Researcher: The target is a putative acetyltransferase from Tetrasphaera: MVIRRATSRDLAPLLALRALMFTAMGASTEAVSANAWQANARRWLQVNLGNERVNITIAEVNGSAVACAIGEVVERPPSPGNPDGLVGMLGNVATFPEYRMTGLGQACVDAVMAWFREETAVTSVELFATAEGRRRYAAHGFADHPVAHLRVAIPRGDA

The starting binder is a 65-residue minibinder: DDEEEEEEFKEFLKEFKRNYEAYAKKIEKNPKPSEESEELFKVLAKMLKEYEEAEREREKERKKR

Folding the sequences together gives this model.
């Protein structure tokens, strides 16, 4: 088992892991397999393999990526509590079902969190967690934010 | 962006197909695959079909030259 930064050889399993994440969140097979977002996701991953503000970490077993996590440093308008305007975003946490409960997903999260602490200037890290995933993040001190997250859909062209 | 992107996609497709086949073999060896494993296998199969279709369309455009 090896925890390492992804390279271009990992794009296929990374896309599979991302598709798995959305399937687990309830997206239909048709939505998850649609070519348009898949092509955009592949391009995003390829471009960001070398992006200093992005950490794509995978867990490798027998030469194949089986779990991943992605960290991003994002700019927001500076504030009194965040004078530099840098926020860490943690996401794309997924593990193939056959490798769950072996600690590989957590190992990827741990590596990304270490990167945030040691190699970036962020002062906070944010994520969206499922109820099942909340325990994974508590070890790193994640807690509910006191300000509510609100969302509205903006439909595009489909009436 | 043209020929380089085409070669990158071909290499990606080869890698995706190889990973799909390896996953399929692991599922065949598992006497009790979970529902999620079987659902993932269906998703990966459909993704591979979509990628192979995209490659065929790229080949059609290339042969028109």
């Amino acid at each position: 088992m090896v925890i390492r930064r992804a390279t271009s050889r990992d794009l296929a399993p990374l896309l599979a892991l991302r598709a798995l994440m959305f399937t687990a969140m309830g997206a239909s097979t048709e939505a998850v397999s649609a070519n348009a977002w898949q092509a955009n996701a592949r391009r995003w991953l390829q471009v960001n393999l070398g992006n200093e503000r992005v950490n794509i970490t995978i867990a490798e077993v027998n030469g194949s990526a089986v779990a991943c996590a992605i960290g991003e440093v994002v700019e927001r308008p500076p504030s009194p509590g965040n004078p530099d305007g840098l926020v860490g975003m943690l996401g794309n946490v997924a593990t193939f079902p056959e490798y769950r409960m072996t600690g590989l997903g957590q190992a990827c999260v741990d590596a990304v969190m270490a990167w945030f602490r040691e190699e970036t200037a962020v002062t906070s890290v944010e994520l969206f967690a499922t109820a099942e995933g909340r325990r994974r993040y508590a070890a790193h001190g994640f807690a509910d934010h006191p300000v509510a997250h609100l969302r509205v859909a903006i439909p595009r062209g489909d009436a | 962006d043209d020929e380089e992107e085409e070669e990158e996609f071909k290499e990606f497709l080869k890698e995706f197909k190889r990973n799909y086949e390896a996953y399929a073999k692991k599922i065949e060896k598992n006497p009790k695959p979970s529902e999620e494993s079987e659902e993932l296998f269906k998703v990966l199969a459909k993704m591979l079909k979509e990628y192979e279709e995209a490659e065929r369309e790229r080949e059609k455009e290339r042969k028109k030259r």

Where do they meet?

Modeller: Two binder helices cover a helical face of the target, including L11, A12, L15, A16 and L20, and its loop from F96 to R100. All structures and outcomes here are computed, so experiments might disagree.

Researcher: Binder F12 packs on target L11, A12, L15 and R42. Binder Y23, K46 and M47 contact target E98, E30/S33 and L15/S33/Q38, respectively. How would you describe the impact of F12->V, Y23->H, K46->A and M47->Q?

Modeller: Strongly negative, most likely. No reliable pose emerges. Lost nonpolar bulk may matter, but no substitution can be singled out.

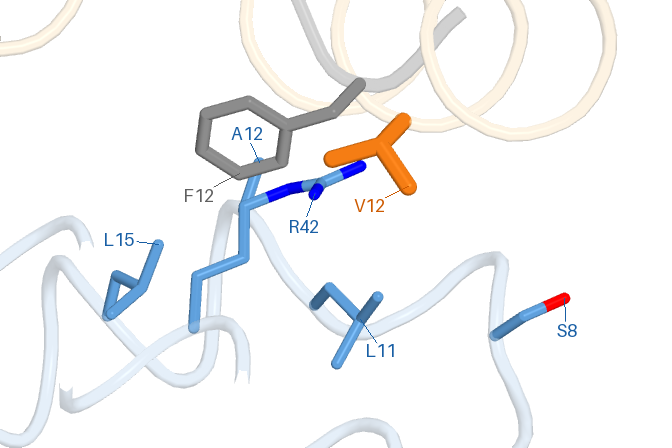
F12->V near target L11, A12, L15 and R42, with the old side chain gray, the new orange and target residues blue. Throughout, dashed lines are the polar contacts of just the one model drawn; the text follows the consensus of the predictions, so the two can differ.

Researcher: Binder Y23 and, faintly, N30 meet target E98, while E36 pairs with target R100 and Y51 hydrogen-bonds to target Q38. Do Y23->F, N30->S, E36->V and Y51->F strengthen binding?

Modeller: No, predicted binding weakens, and placement is uncertain. Removing polar anchors may be responsible.

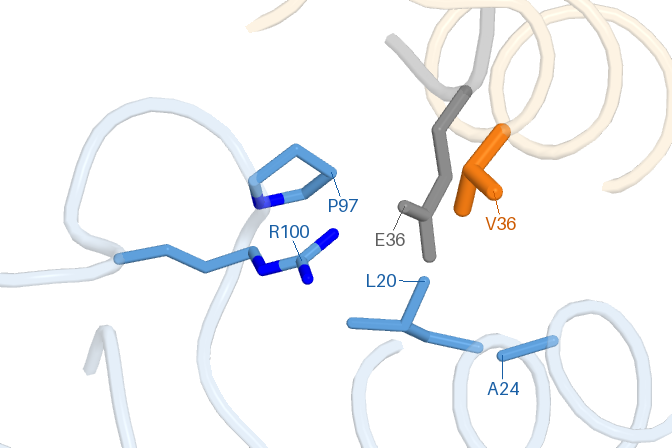
E36->V near target L20, P97 and R100.

Researcher: Binder F9 and I27 graze target R42 and E98, K26 hydrogen-bonds to target Y99, and E39 touches target T23. Does the variant with F9->W, K26->F, I27->K and E39->Q lose affinity?

Modeller: No, predicted affinity is preserved. W9, F26 and Q39 pack on target R42, E98 and T23, perhaps offsetting the lost bond. The parent sequence stays.

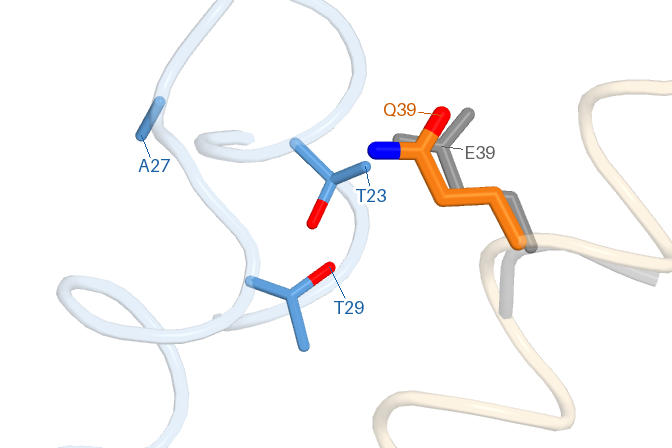
E39->Q near target T23, A27 and T29.

Researcher: Binder E36 and L40 share target L20, F12 covers the target's L15 patch, and Y51 bonds to target Q38. Your verdict on F12->R, E36->Y, L40->W and Y51->K?

Modeller: A major predicted hindrance, with no dependable pose. Charge on a nonpolar patch and crowding by larger rings are possible causes.

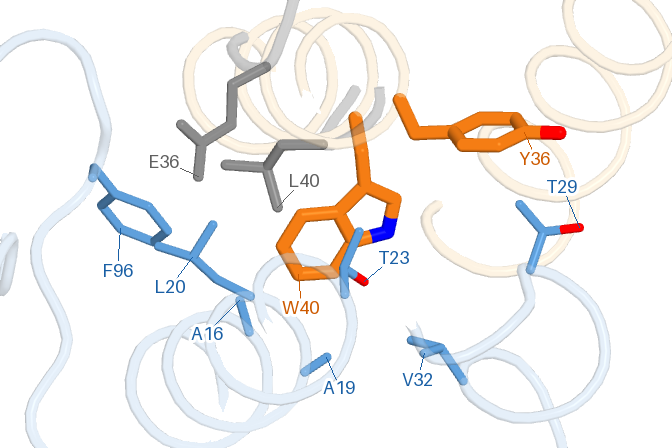
L40->W and E36->Y near target A16, L20 and F96.

Researcher: Binder A22 has no lasting target contact. What is the impact of A22->F?

Modeller: Negligible, most likely, so it is not kept. The ring reaches target S64, V66 and Y99, but binder N19 loses its hydrogen bond to S64, possibly cancelling the gain.

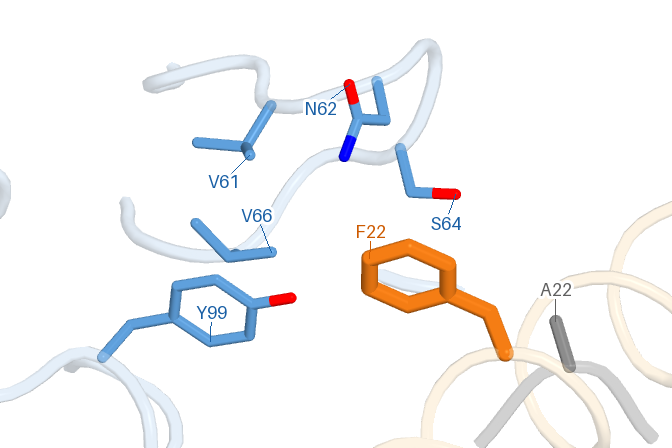
A22->F near target S64, V66 and Y99.

Researcher: Binder F16 and L44 rest on target A12 and A16, E36 pairs with target R100, and E50 brushes target S33 and N35. Do F16->H, E36->A, L44->G and E50->Q improve binding?

Modeller: No, predicted binding weakens sharply, with no settled pose. Packing is probably lost, and glycine may destabilize the helix.

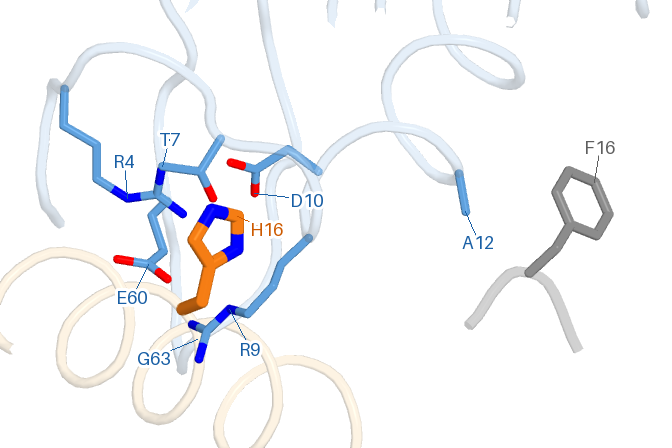
F16->H near target R9, D10 and A12, with the variant laid onto the earlier design's pose.

Researcher: Binder F12, E39, L40 and K46 meet target L15, T23, F96 and E30, among others. Do F12->H, E39->Q, L40->Y and K46->P cost affinity?

Modeller: Yes, much predicted affinity is lost, and the model cannot place the binder reliably. The helix-breaking proline is one suspect.

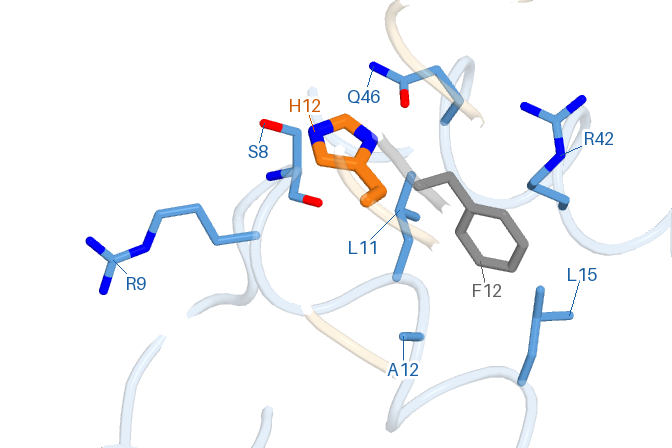
F12->H near target L11, L15 and R42, with the variant overlaid on the earlier design's pose.

Researcher: Binder N19 packs on target P13 and hydrogen-bonds to target S64. Is N19->L a help or a hindrance?

Modeller: A predicted help, giving a new parent sequence. Leucine lightly touches target A12, P13, A16 and F96, and binder L40 gains target P97. These nonpolar surroundings probably suit leucine better than an amide.

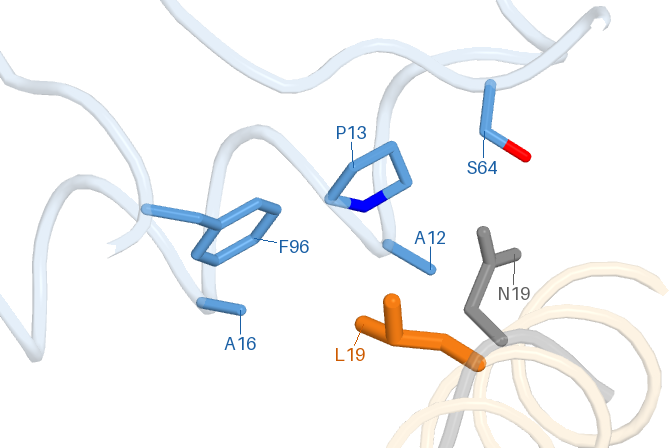
N19->L near target A12, P13, A16, S64 and F96.

Researcher: Binder E15 grazes target A12, Y23 bonds to target E98, and V43 and K46 touch target T29. What is the impact of E15->R, Y23->H, V43->L and K46->R?

Modeller: Positive, most likely, and all carry forward. R15 packs on target R9, L43 reaches target A19, and R46 hydrogen-bonds to target S33. These gains may outweigh the lost hydrogen bonds to target E98 and salt bridge to target R100.

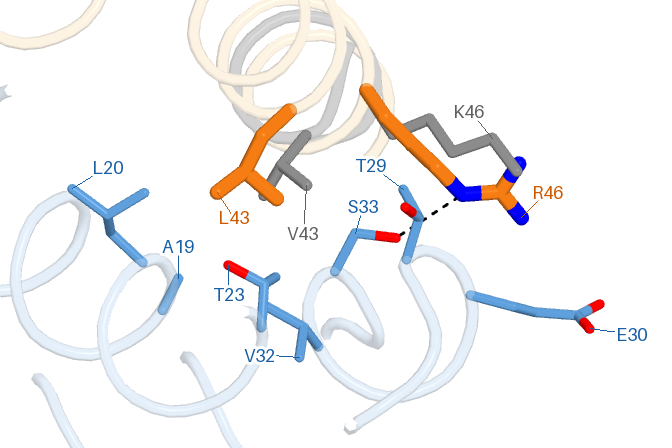
K46->R and V43->L near target A19, T29, E30 and S33.

Researcher: Binder Y51 packs on and hydrogen-bonds to target Q38. Does Y51->H strengthen binding?

Modeller: No, predicted binding weakens greatly. Histidine bonds to target N35 instead. Tyrosine's long ring and hydroxyl together probably fit the Q38 site better.

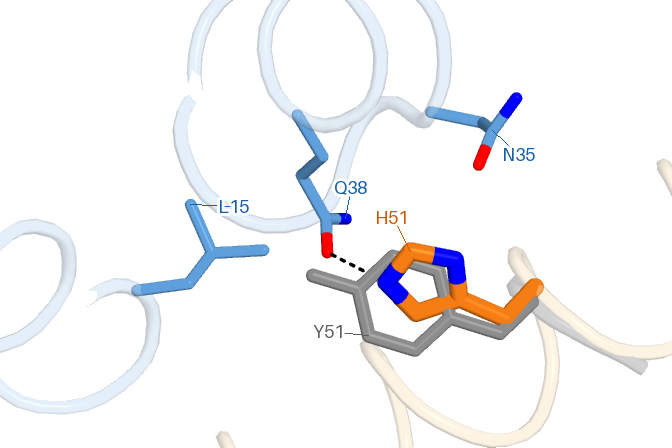
Y51->H near target L15, N35 and Q38.

Researcher: Binder F9, F12 and F16 cover target R42, L15 and A12, and R46 bonds to target S33. Do F9->R, F12->L, F16->H and R46->E lose affinity?

Modeller: Yes, predicted affinity falls. Binder R9 leaves the target, L12 misses target L15 although H16 reaches it, and E46 lacks the hydrogen bond. Reduced aromatic packing may contribute.

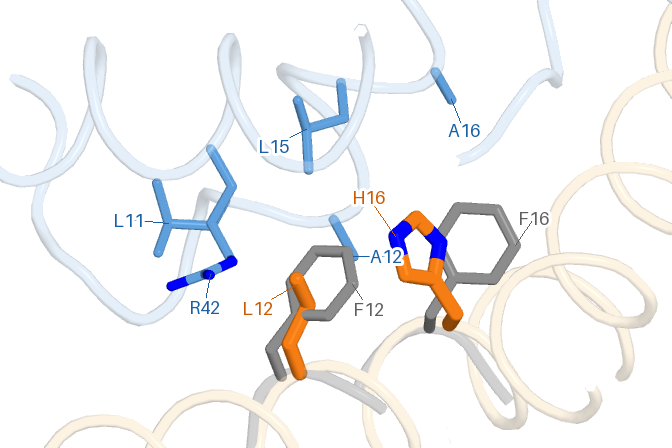
F12->L and F16->H near target A12, L15 and R42.

Researcher: Binder R15 touches target R9, K26 pairs with target E98, A22 has no steady partner, and A54 skims target N35. Your verdict on R15->Q, A22->F, K26->L and A54->M?

Modeller: A predicted help, and this becomes the parent sequence. Q15 hydrogen-bonds to the target backbone at S8, L11 and A12. F22 covers target S64, V66 and Y99, L26 packs on target E98 and Y99, and M54 remains peripheral. The backbone bonds and wider packing plausibly contribute, though the credit cannot be divided.

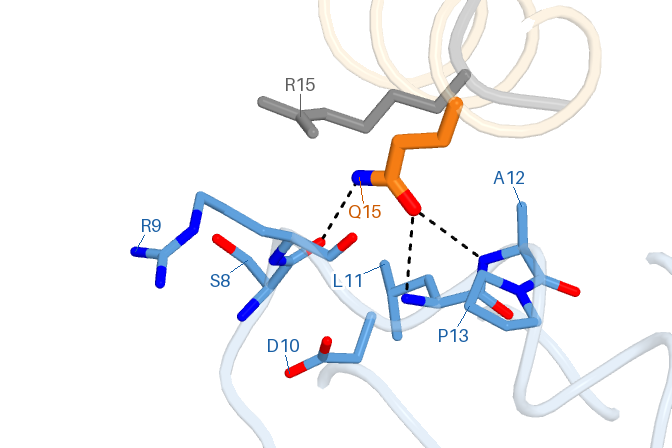
R15->Q near target S8, R9, L11 and A12.

Researcher: Binder E8 holds no steady target contact. What is the impact of E8->D?

Modeller: Negligible, most likely. Aspartate only brushes target Q46, suggesting a peripheral position. The parent sequence is unchanged.

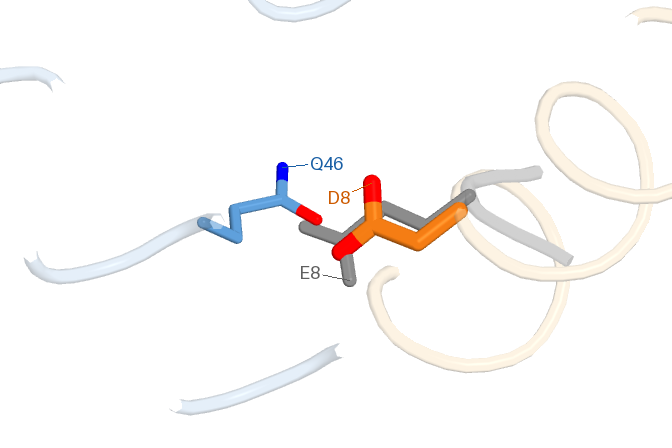
E8->D near target Q46.

Researcher: Binder E5 pairs with target R43, H23 touches target F96, and F12 and M47 share target L15. Do E5->S, F12->W, H23->N and M47->G improve binding?

Modeller: No, predicted binding is far weaker. W12 keeps the same partners, but the other positions lose contact, which may explain the drop.

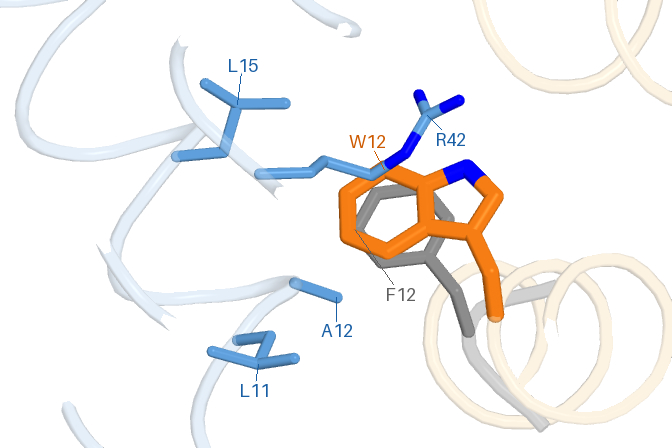
F12->W near target L11, A12, L15 and R42.

Researcher: Binder L26 packs on target E98 and Y99. Does L26->R lose affinity?

Modeller: Yes, predicted affinity drops, despite a salt bridge to E98 and a hydrogen bond to Y99. The contacts do not explain it, though stripping water from a charge may be costly here.

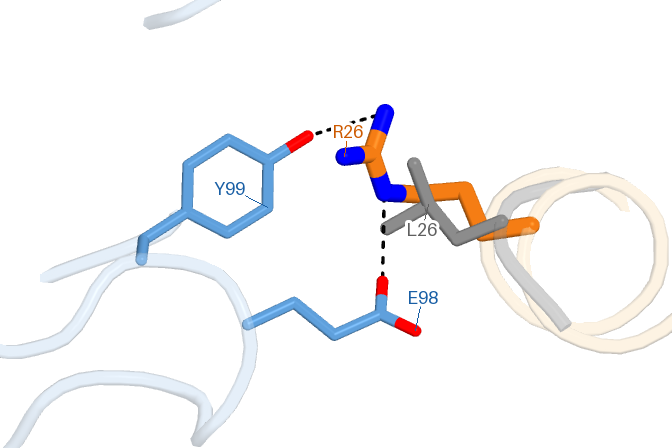
L26->R near target E98 and Y99.

Researcher: Binder F16, L44 and R46 touch target A12, A16 and T29, and E36 again pairs with target R100. Your verdict on F16->Y, E36->L, L44->Y and R46->M?

Modeller: A predicted hindrance. L36 adds packing on target L20 and A24 but forfeits the salt bridge, while binder L40 and M47 lose target F96 and L15. Those losses may dominate.

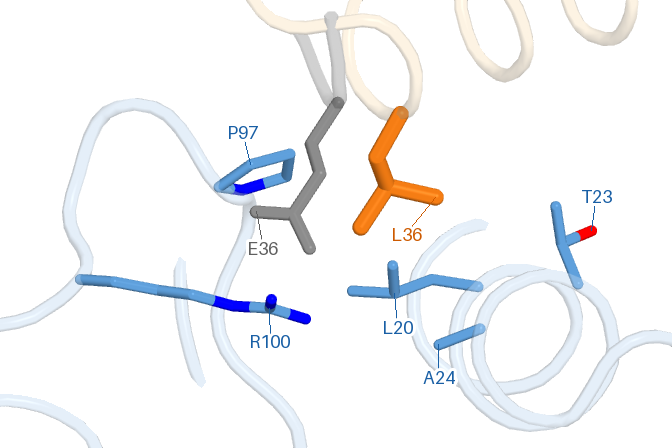
E36->L near target L20, A24, P97 and R100.

Researcher: Binder H23, E36, E50 and Y51 meet target F96, P97/R100, S33/N35 and Q38. What is the impact of H23->R, E36->Q, E50->S and Y51->N?

Modeller: Strongly negative, most likely. R23 pairs with target E98, S50 bonds to target S33 and N35, and N51 still bonds to target Q38. However, the R100 salt bridge goes and binder L19 and F22 lose packing, suggesting that polar links cannot replace a close fit.

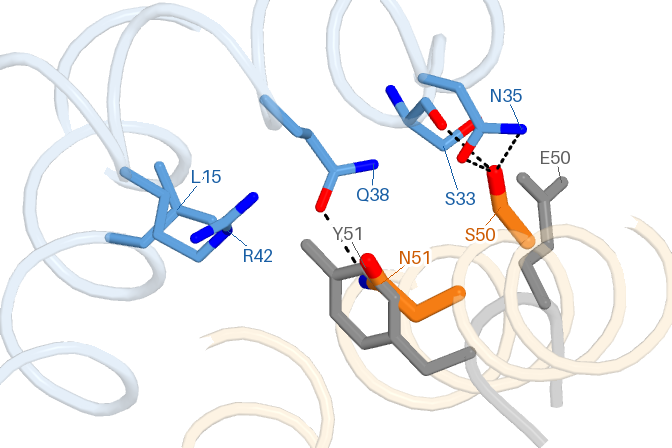
E50->S and Y51->N near target S33, N35 and Q38.

Researcher: Which design is best overall?

Modeller: The variant that adds R15->Q, A22->F, K26->L and A54->M, retaining L19, H23, L43 and R46. It has a confidently modelled interface and far better predicted binding than the start: DDEEEEEEFKEFLKQFKRLYEFHAKLIEKNPKPSEESEELFKLLARMLKEYEEMEREREKERKKR

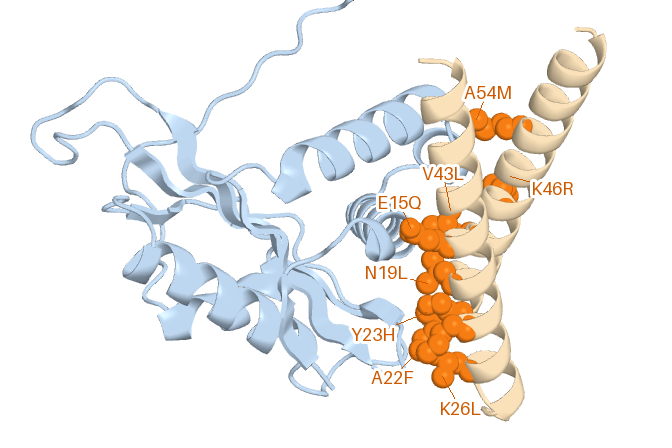
The final complex, with the target pale blue, the binder pale orange and side chains changed from the start as orange spheres.

Researcher: What does this target want from a binder?

Modeller: The predictions favor broad nonpolar packing with well-placed polar anchors. Single substitutions support tyrosine at binder 51 against target Q38, leucine at 19 against target P13 and F96, and leucine over arginine at 26 beside target E98 and Y99.

Other preferences rest on contacts and grouped substitutions. Binder F12 and M47 cover target L15, L40 covers target F96 and P97, and L43 meets target A19 and V32. Binder F22 lies on target V66 and Y99, though it gives no predicted gain alone. Binder Q15 bonds to the target backbone, while acidic E5 and E36 pair with target R43 and R100.

The predictions argue against replacing binder F12 or Y51, putting glycine or proline in the contacting helices, and trading packing for extra polar bonds.